Designing a nanobody against CheD

The target is the probable chemoreceptor glutamine deamidase CheD from Campylobacterales: MKQKIIYSEQFYVTADPHEEIVTVLGSCVAVCLWDTKNKICGMNHYLLPLWNGNGLQSLKFGNISTEKMIQAMFTAGASKRHTVAKIFGGALININEEFSVGPRNVQIAKDVLQEYKIPIISQDTGGPSGRKVYFSNEDGSAYIKYSKNS

The starting nanobody, numbered sequentially along its chain, is: EVQLLESGGGLVQAGDSLRLSCAASGRTSSILAMGWFRQAPGKEREFVAAIWWNTSFTYYADSVKGRFTISRDNAKNTVYLQMNSLKPEDTAIYYCAAAVSLSSQDLDEPEEYNYWGQGTQVTVSS

Co-folded model of the target and the binder:
Amino acid sequence: MKQKIIYSEQFYVTADPHEEIVTVLGSCVAVCLWDTKNKICGMNHYLLPLWNGNGLQSLKFGNISTEKMIQAMFTAGASKRHTVAKIFGGALININEEFSVGPRNVQIAKDVLQEYKIPIISQDTGGPSGRKVYFSNEDGSAYIKYSKNS
Amino acid sequence: EVQLLESGGGLVQAGDSLRLSCAASGRTSSILAMGWFRQAPGKEREFVAAIWWNTSFTYYADSVKGRFTISRDNAKNTVYLQMNSLKPEDTAIYYCAAAVSLSSQDLDEPEEYNYWGQGTQVTVSS
């Protein structure tokens, strides 16, 4: 199984059945897409929920990142009828922050996926712990390792 | 693995047409996109045209738009480059490339492509 590691502000799409996509999440979110018919998958990693119209669009925003990954999947030939989603991350990291973006990052993923009519078939979000996510194009499965010191 | 074999290059006169072929073999079910690049002597490899494998959506470099057409044969795992109204500045080695993964939608970037052919020479005399 070949691993592709992605970092914040990236997405990755593959049709190789022997690849898995890996990322590490705190309050950030990864959306995993899998076309069960054509065996195409993608994963993104974004930091902030919504581009508010000010400044440049970038993949750090959940609405932009998720939409561009969906578009890449469908342009590459993924079946709209057979593409499903999983959502990971959005932890409430116990740092002295005035505002946590984790829950909002999760909600923007749900909003975009609903707009594109992509069903969410599982999620592992929120809570106090960071996550390392391994997402396989072999069968669309995901494996999660939690941080011990969250 | 994906293997790519270009053919159809040659020597032609300015204004002529030429059709390049690129046959893909091996794990072709993993192909998401194919492209053509070219490299003239002493220059960097430059983008020519690309096609999304399953949707047939196409892109072209400005220098060839309206003159070149990329297409595919669904049955033969083959992509074509029809080059019309050839000019001396089109002289180059033409390389076929295949992408099996994507980090963007930028098919004009050679880094998006995982597999490359050996190239075929096109020479356009004035």

All structures and binding effects described here come from computation, and none has been measured.

1. The first mutant is S30->N, in the nanobody's CDR1, where the serine lightly brushes the target loop of A15, D16 and P17. The change is predicted to impair binding, and the starting design remains the baseline. The mutant cannot be placed reliably on the target. Asparagine is larger than serine and may fit poorly so close to the loop.

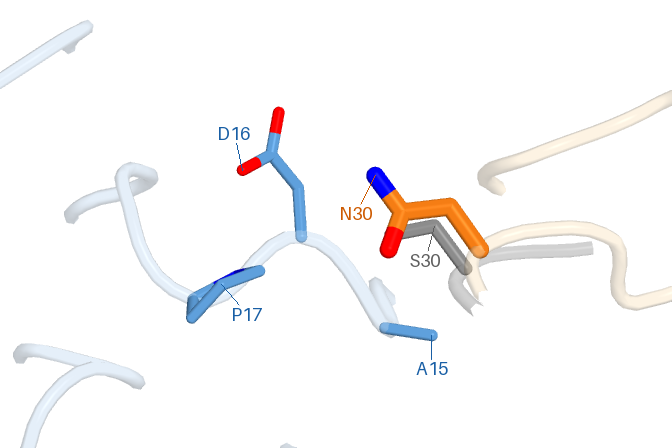
S30->N is shown beside target A15, D16 and P17, with the old side chain gray, the new one orange and the target's residues blue. Only one of the repeated predictions is pictured each time, with dashes for its possible hydrogen bonds; a bond that most other predictions lack is treated as absent in the text.

2. In S29->F/S103->T, the CDR1 serine at 29 starts with no stable target contact, while the CDR3 serine at 103 grazes target F11 and Y12. The pair is predicted to be beneficial and becomes the baseline. F29 now rests against target P17, and T103 keeps the same light contacts, although binder S101 loses its hydrogen bond to target Y12 and its packing on T14. Aromatic rings pair well with proline, so F29 is a plausible source of the gain, but neither change is tested alone.

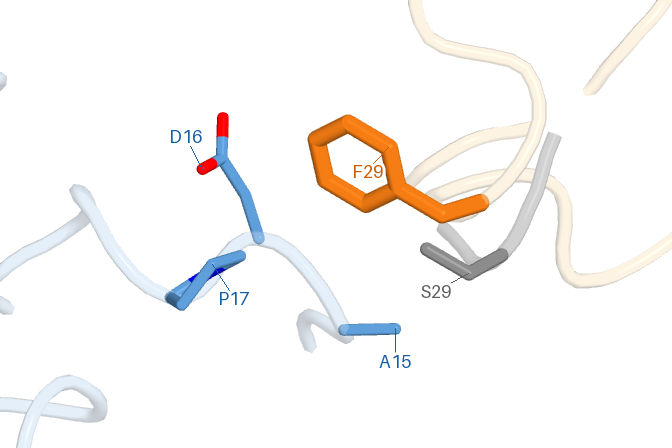
S29->F is shown with target A15, D16 and P17.

3. W52->L replaces a CDR2 tryptophan that lies against T75 and A76 on a target helix. Binding is predicted to be severely impaired, so the baseline stays. No dependable model of the complex emerges. Leucine is also hydrophobic, but it probably cannot cover these small residues as the broad indole ring does.

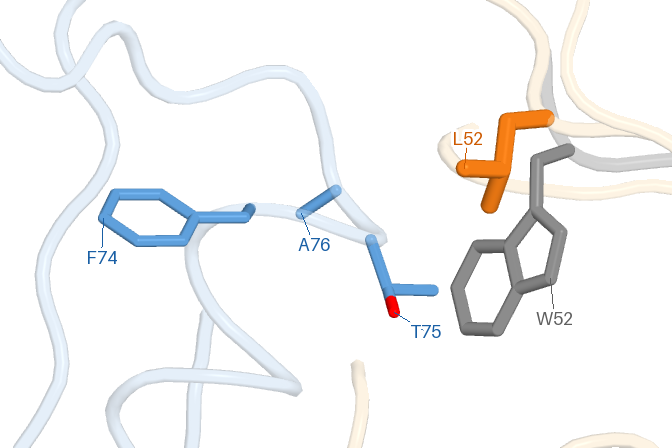
W52->L is shown with target F74, T75 and A76.

4. Next comes R27->K/N114->Q. In the baseline, R27 of CDR1 forms a salt bridge with target D16, and N114 of CDR3 has no lasting contact. The pair is predicted to be about neutral and is not carried forward. Neither new residue engages the target steadily. Lysine keeps the charge but loses the bridge, which suggests that this ion pair contributes little.

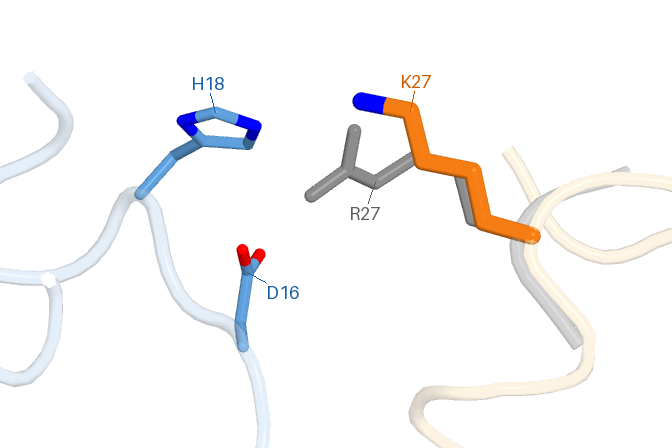
R27->K is shown with target D16 and H18.

5. W52->P puts proline in place of the tryptophan covering target T75 and A76. This is predicted to be strongly deleterious, and the baseline is retained. P52 reaches only T75, and contacts shift elsewhere: binder L32 meets target A76, and binder L102 leaves the V13 side chain for A72 and T75. The hydrogen bonds from binder T55 and Q105 to the target backbone at T75 and Q71 disappear. The large ring seems to hold the surrounding interface in position.

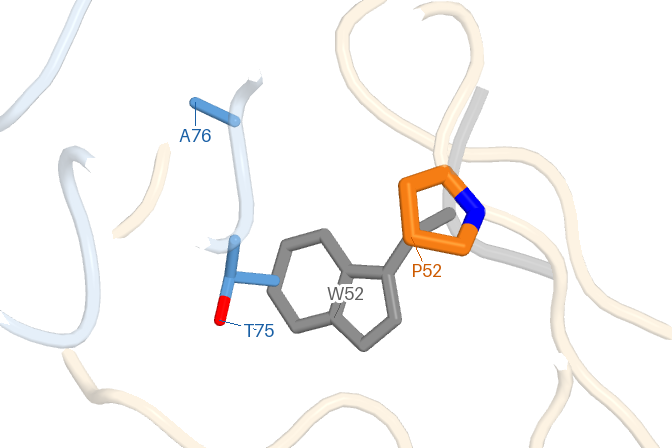
W52->P is shown with target T75 and A76.

6. N54->S alters a CDR2 asparagine that hydrogen-bonds to the backbone of target A76. The change is predicted to impair binding greatly and is dropped. Serine only skims A76 and G77. It can form hydrogen bonds too, but is probably too short to reach the backbone where this helix ends.

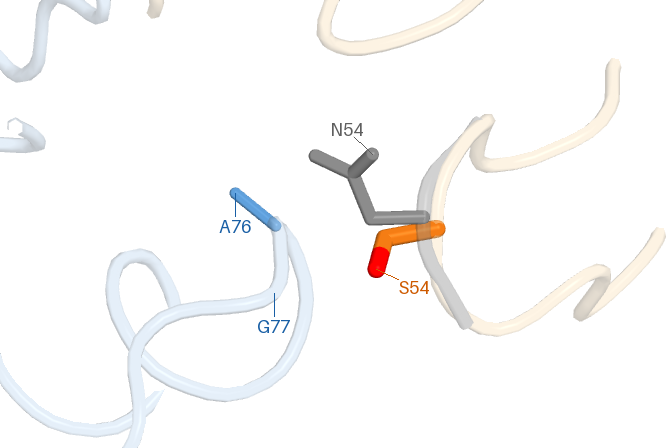
N54->S is shown with target A76 and G77.

7. N54->S/F57->G combines the same replacement of the asparagine bonded to target A76 with a change at F57, a CDR2 residue without steady target contact. The mutant is predicted to be deleterious, though less so than N54->S alone, and the baseline stands. S54 again lacks the hydrogen bond, and G57 makes no stable contact. The contacts do not explain the milder loss.

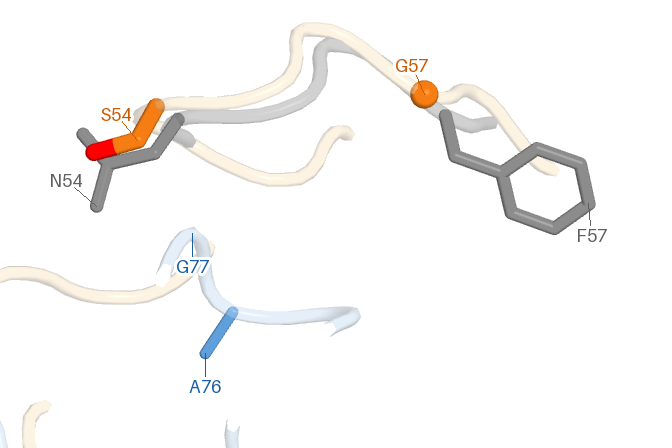
N54->S/F57->G is shown with target A76 and G77.

8. In T55->Q/S104->T, the original CDR2 threonine hydrogen-bonds to the backbone of target T75, and the CDR3 serine just touches target F11. Together the changes are predicted to impair binding severely, and neither is kept. The position of the nanobody becomes uncertain. Glutamine may be too long to reproduce the close hydroxyl bond, although T104 could share the blame.

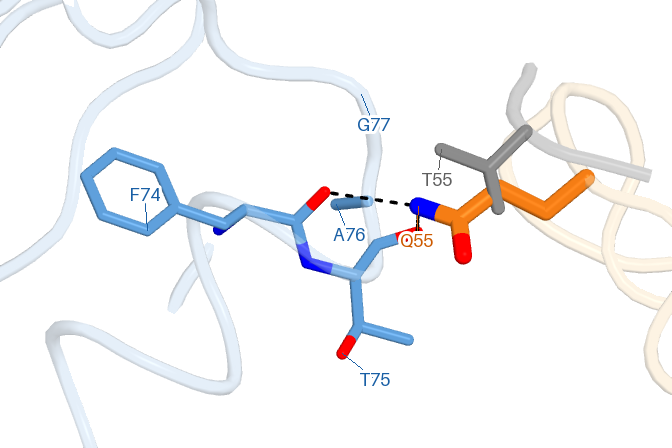
T55->Q is shown with target F74, T75, A76 and G77.

9. N54->Y/L102->M changes both CDR2 and CDR3. N54 bonds to the target A76 backbone, while L102 packs against target V13 and pairs with it through a main-chain hydrogen bond. The combination is predicted to be highly deleterious, leaving the baseline as it is. No convincing bound arrangement is found. Tyrosine is unlikely to mimic the compact amide, and flexible methionine may pack less firmly than leucine, but the effects cannot be separated.

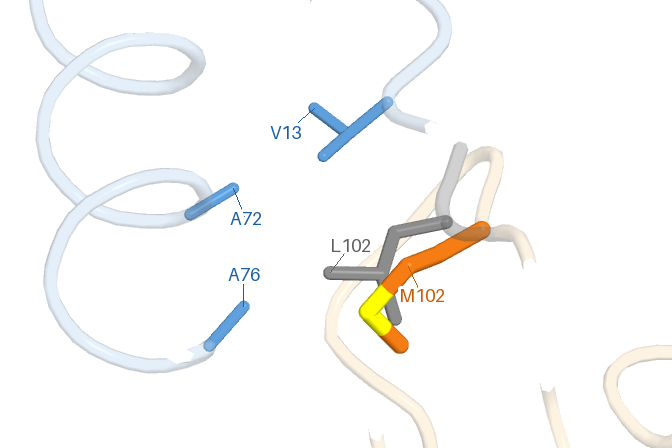
L102->M is shown with target V13, A72 and A76.

10. T55->Y/L102->M replaces the threonine bonded to the target T75 backbone and the leucine paired with target V13. Predicted binding is heavily impaired, and the mutant is set aside. Its placement on the target is again unreliable. Tyrosine carries its hydroxyl much farther out than threonine, which probably prevents the original bond. Because M102 occurs in both this mutant and the previous one, it could also underlie both losses.

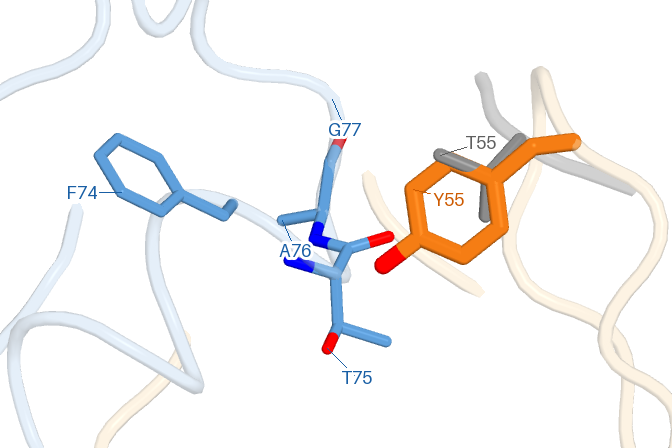
T55->Y, laid onto the earlier design's pose, is shown with target F74, T75, A76 and G77.

11. Q105->S shortens a CDR3 glutamine that packs against target Q71 and A72 and hydrogen-bonds to the Q71 backbone and to T75. The change is predicted to impair binding, so the baseline keeps Q105. Serine retains only a faint contact with A72. It apparently gives up both polar bonds and packing while offering little in exchange.

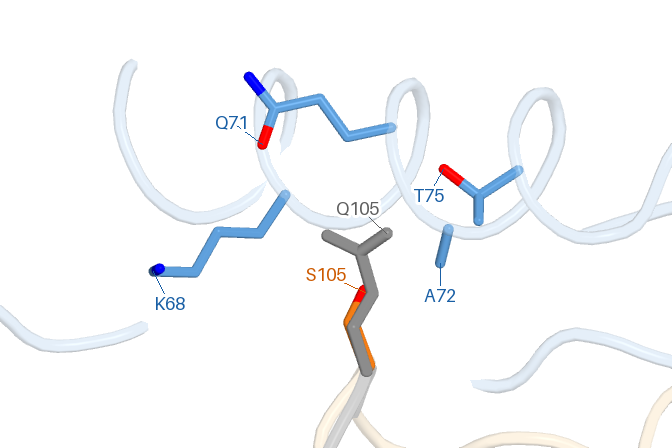
Q105->S is shown with target K68, Q71, A72 and T75.

12. T55->N/L102->I makes conservative changes to the residues that bond to the target backbone at T75 and V13, the leucine also packing on V13. The pair is predicted to be strongly deleterious and is discarded. The modelled complex is too uncertain to read contacts from. Asparagine presents its polar atoms differently from threonine, and isoleucine branches nearer the backbone than leucine, so either could disturb a close fit.

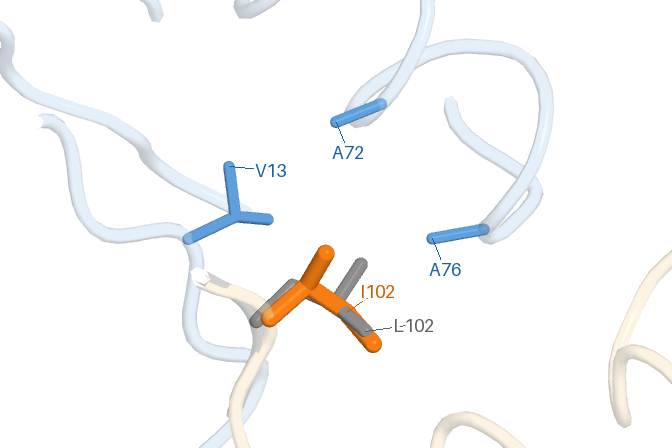
L102->I is shown with target V13, A72 and A76.

13. L102->F/E109->L makes both of its changes in CDR3. L102 has its backbone bond and packing with target V13, whereas E109 has no steady contact. This mutant is predicted to improve binding and becomes the new baseline. F102 preserves the V13 interactions and also reaches A72 and A76, while L109 forms no stable contact. Elsewhere, binder R27 gains a hydrogen bond to target H18, binder S30 gains one to the A15 backbone, and binder L32 packs against I40, although binder Q105 loses its hold on Q71. The phenyl ring probably fills the nonpolar space between the target's strand and helix, but a contribution from L109 cannot be excluded.

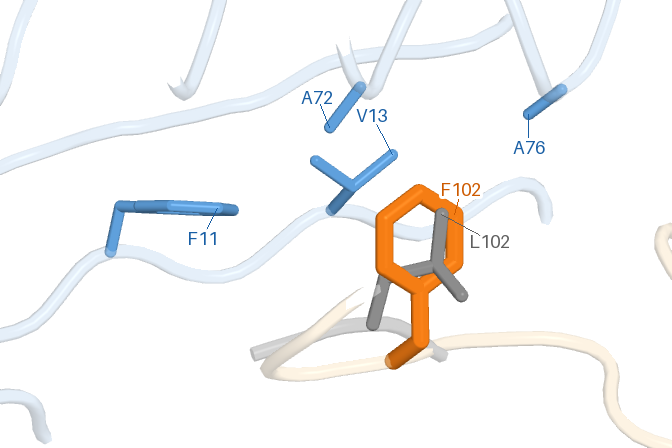
L102->F is shown with target F11, V13, A72 and A76.

14. S30->V/S101->R changes two serines. In the current baseline, S30 bonds to the target A15 backbone, and S101 in CDR3 once more bonds to target Y12 and packs against Y12 and T14. The changes are predicted to impair binding sharply and are not adopted. V30 merely grazes A15, D16 and P17, while R101 keeps the contacts of the serine it replaces. Losing the hydroxyl at 30 is the visible cost, though arginine's bulk and charge may also matter.

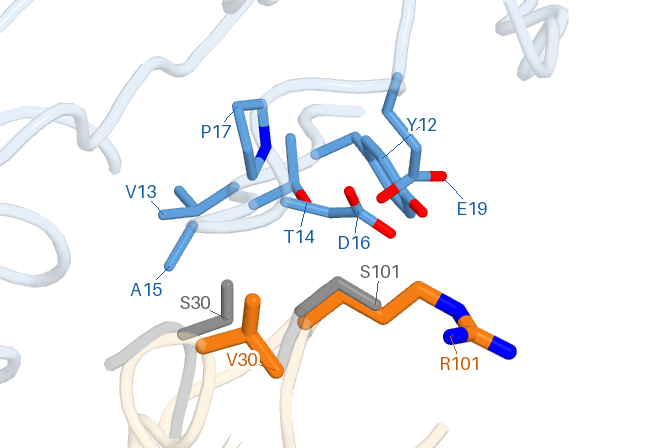
S30->V/S101->R is shown with target Y12, V13, T14, A15, D16, P17 and E19.

15. S30->F/N54->F substitutes phenylalanine for the residues that hydrogen-bond to the target backbone at A15 and A76. The result is predicted to be deleterious, and the baseline holds. Both bonds are lost, and F54 makes only glancing contact with A76 and G77. F30 packs against target P17, but binder F29 no longer does, so the new ring seems to displace an existing contact rather than add one.

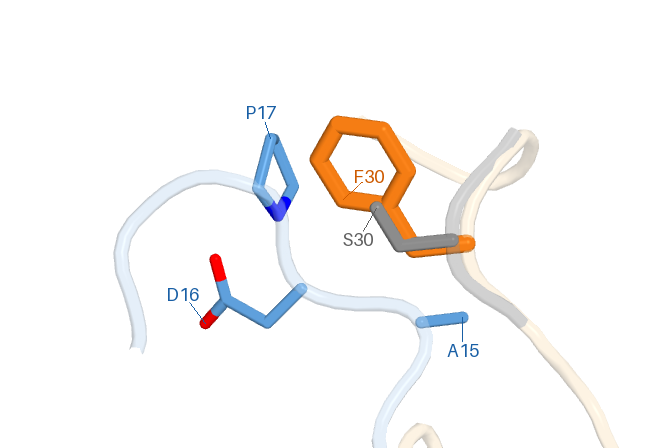
S30->F is shown with target A15, D16 and P17.

16. W52->P is now made in the baseline carrying F102 and L109, where the tryptophan still lies on target T75 and A76. It is predicted to be severely deleterious here too, and W52 stays. This time no trustworthy pose is obtained. The added packing from F102 apparently cannot substitute for the indole.

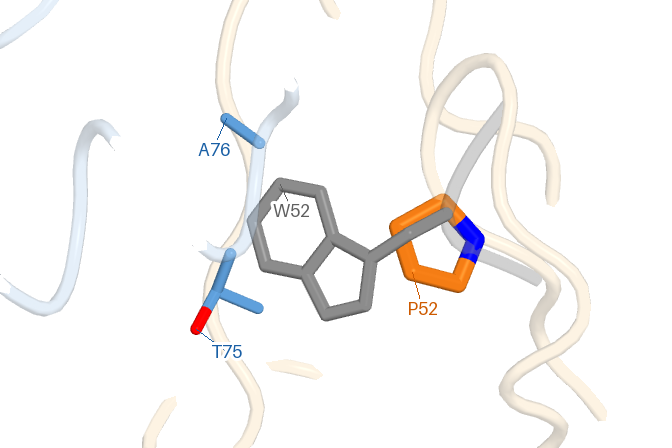
W52->P, laid onto the earlier design's pose, is shown with target T75 and A76.

17. Q105->T replaces a glutamine that, in this baseline, packs against target A72 and T75 and hydrogen-bonds to T75. The change is predicted to improve binding and is carried forward. T105 packs against A72 alone, so the contacts do not readily explain the gain. Its methyl group may give a snugger fit than serine achieved, with less flexibility than glutamine. However, serine was tested in an earlier baseline, where Q105 still had its Q71 contacts to lose.

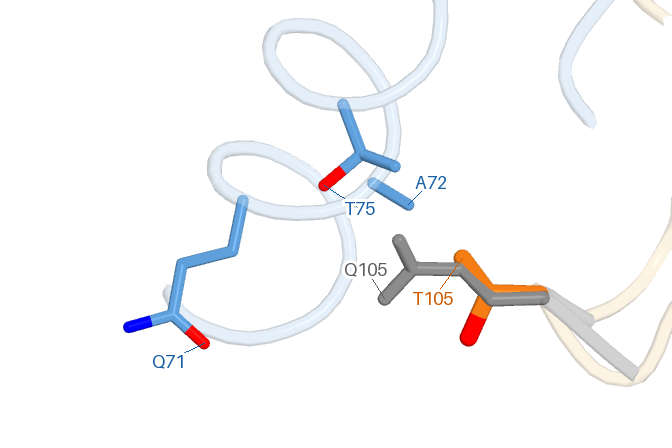
Q105->T is shown with target Q71, A72 and T75.

The best design carries S29->F/L102->F/S103->T/Q105->T/E109->L. It is predicted to bind far better than the starting nanobody, with a confidently modelled interface: EVQLLESGGGLVQAGDSLRLSCAASGRTFSILAMGWFRQAPGKEREFVAAIWWNTSFTYYADSVKGRFTISRDNAKNTVYLQMNSLKPEDTAIYYCAAAVSFTSTDLDLPEEYNYWGQGTQVTVSS

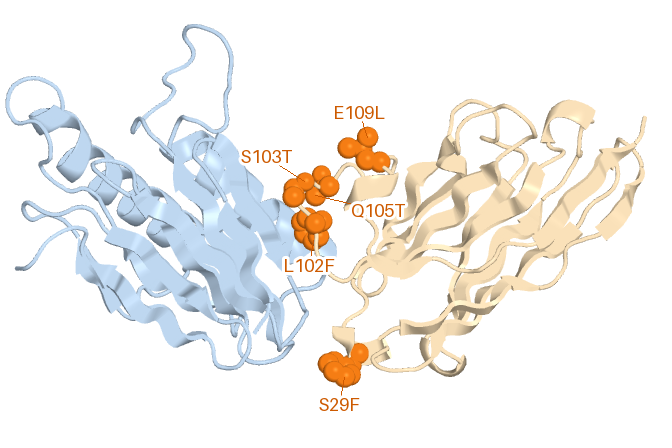
The whole final complex is shown with the target pale blue, the binder pale orange and the side chains that differ from the start as orange spheres.

The predictions favor a binder that joins two features of CheD. Along the target's strand and adjoining loop, binder F102 and V100 form main-chain hydrogen bonds with V13 and A15, while S101 and T103 lie against Y12. In CDR1, a small hydroxyl side chain at 30 suits the A15 backbone, an aromatic ring at 29 covers P17, and L32 packs against A15 and I40. R27 bonds to H18, though lysine appeared tolerable in an earlier baseline.

Against the target helix, the predictions favor large aromatic side chains over the small alanines: binder W52 on T75 and A76, and F102 spanning V13, A72 and A76. Compact threonines suit position 55, which bonds to the T75 backbone, and position 105, which packs on A72. Asparagine remains the preferred residue at 54, although its bond to A76 is not among the final model's steady contacts, and F57 now packs against T75.

The changes to avoid, by these predictions, are smaller residues at 52, serine at 54 or 105, and asparagine at 30. Hydrophobic replacements at 30, aromatics at 54, any tested replacement at 55, and methionine or isoleucine at 102 also warrant caution, although they appear only in double mutants.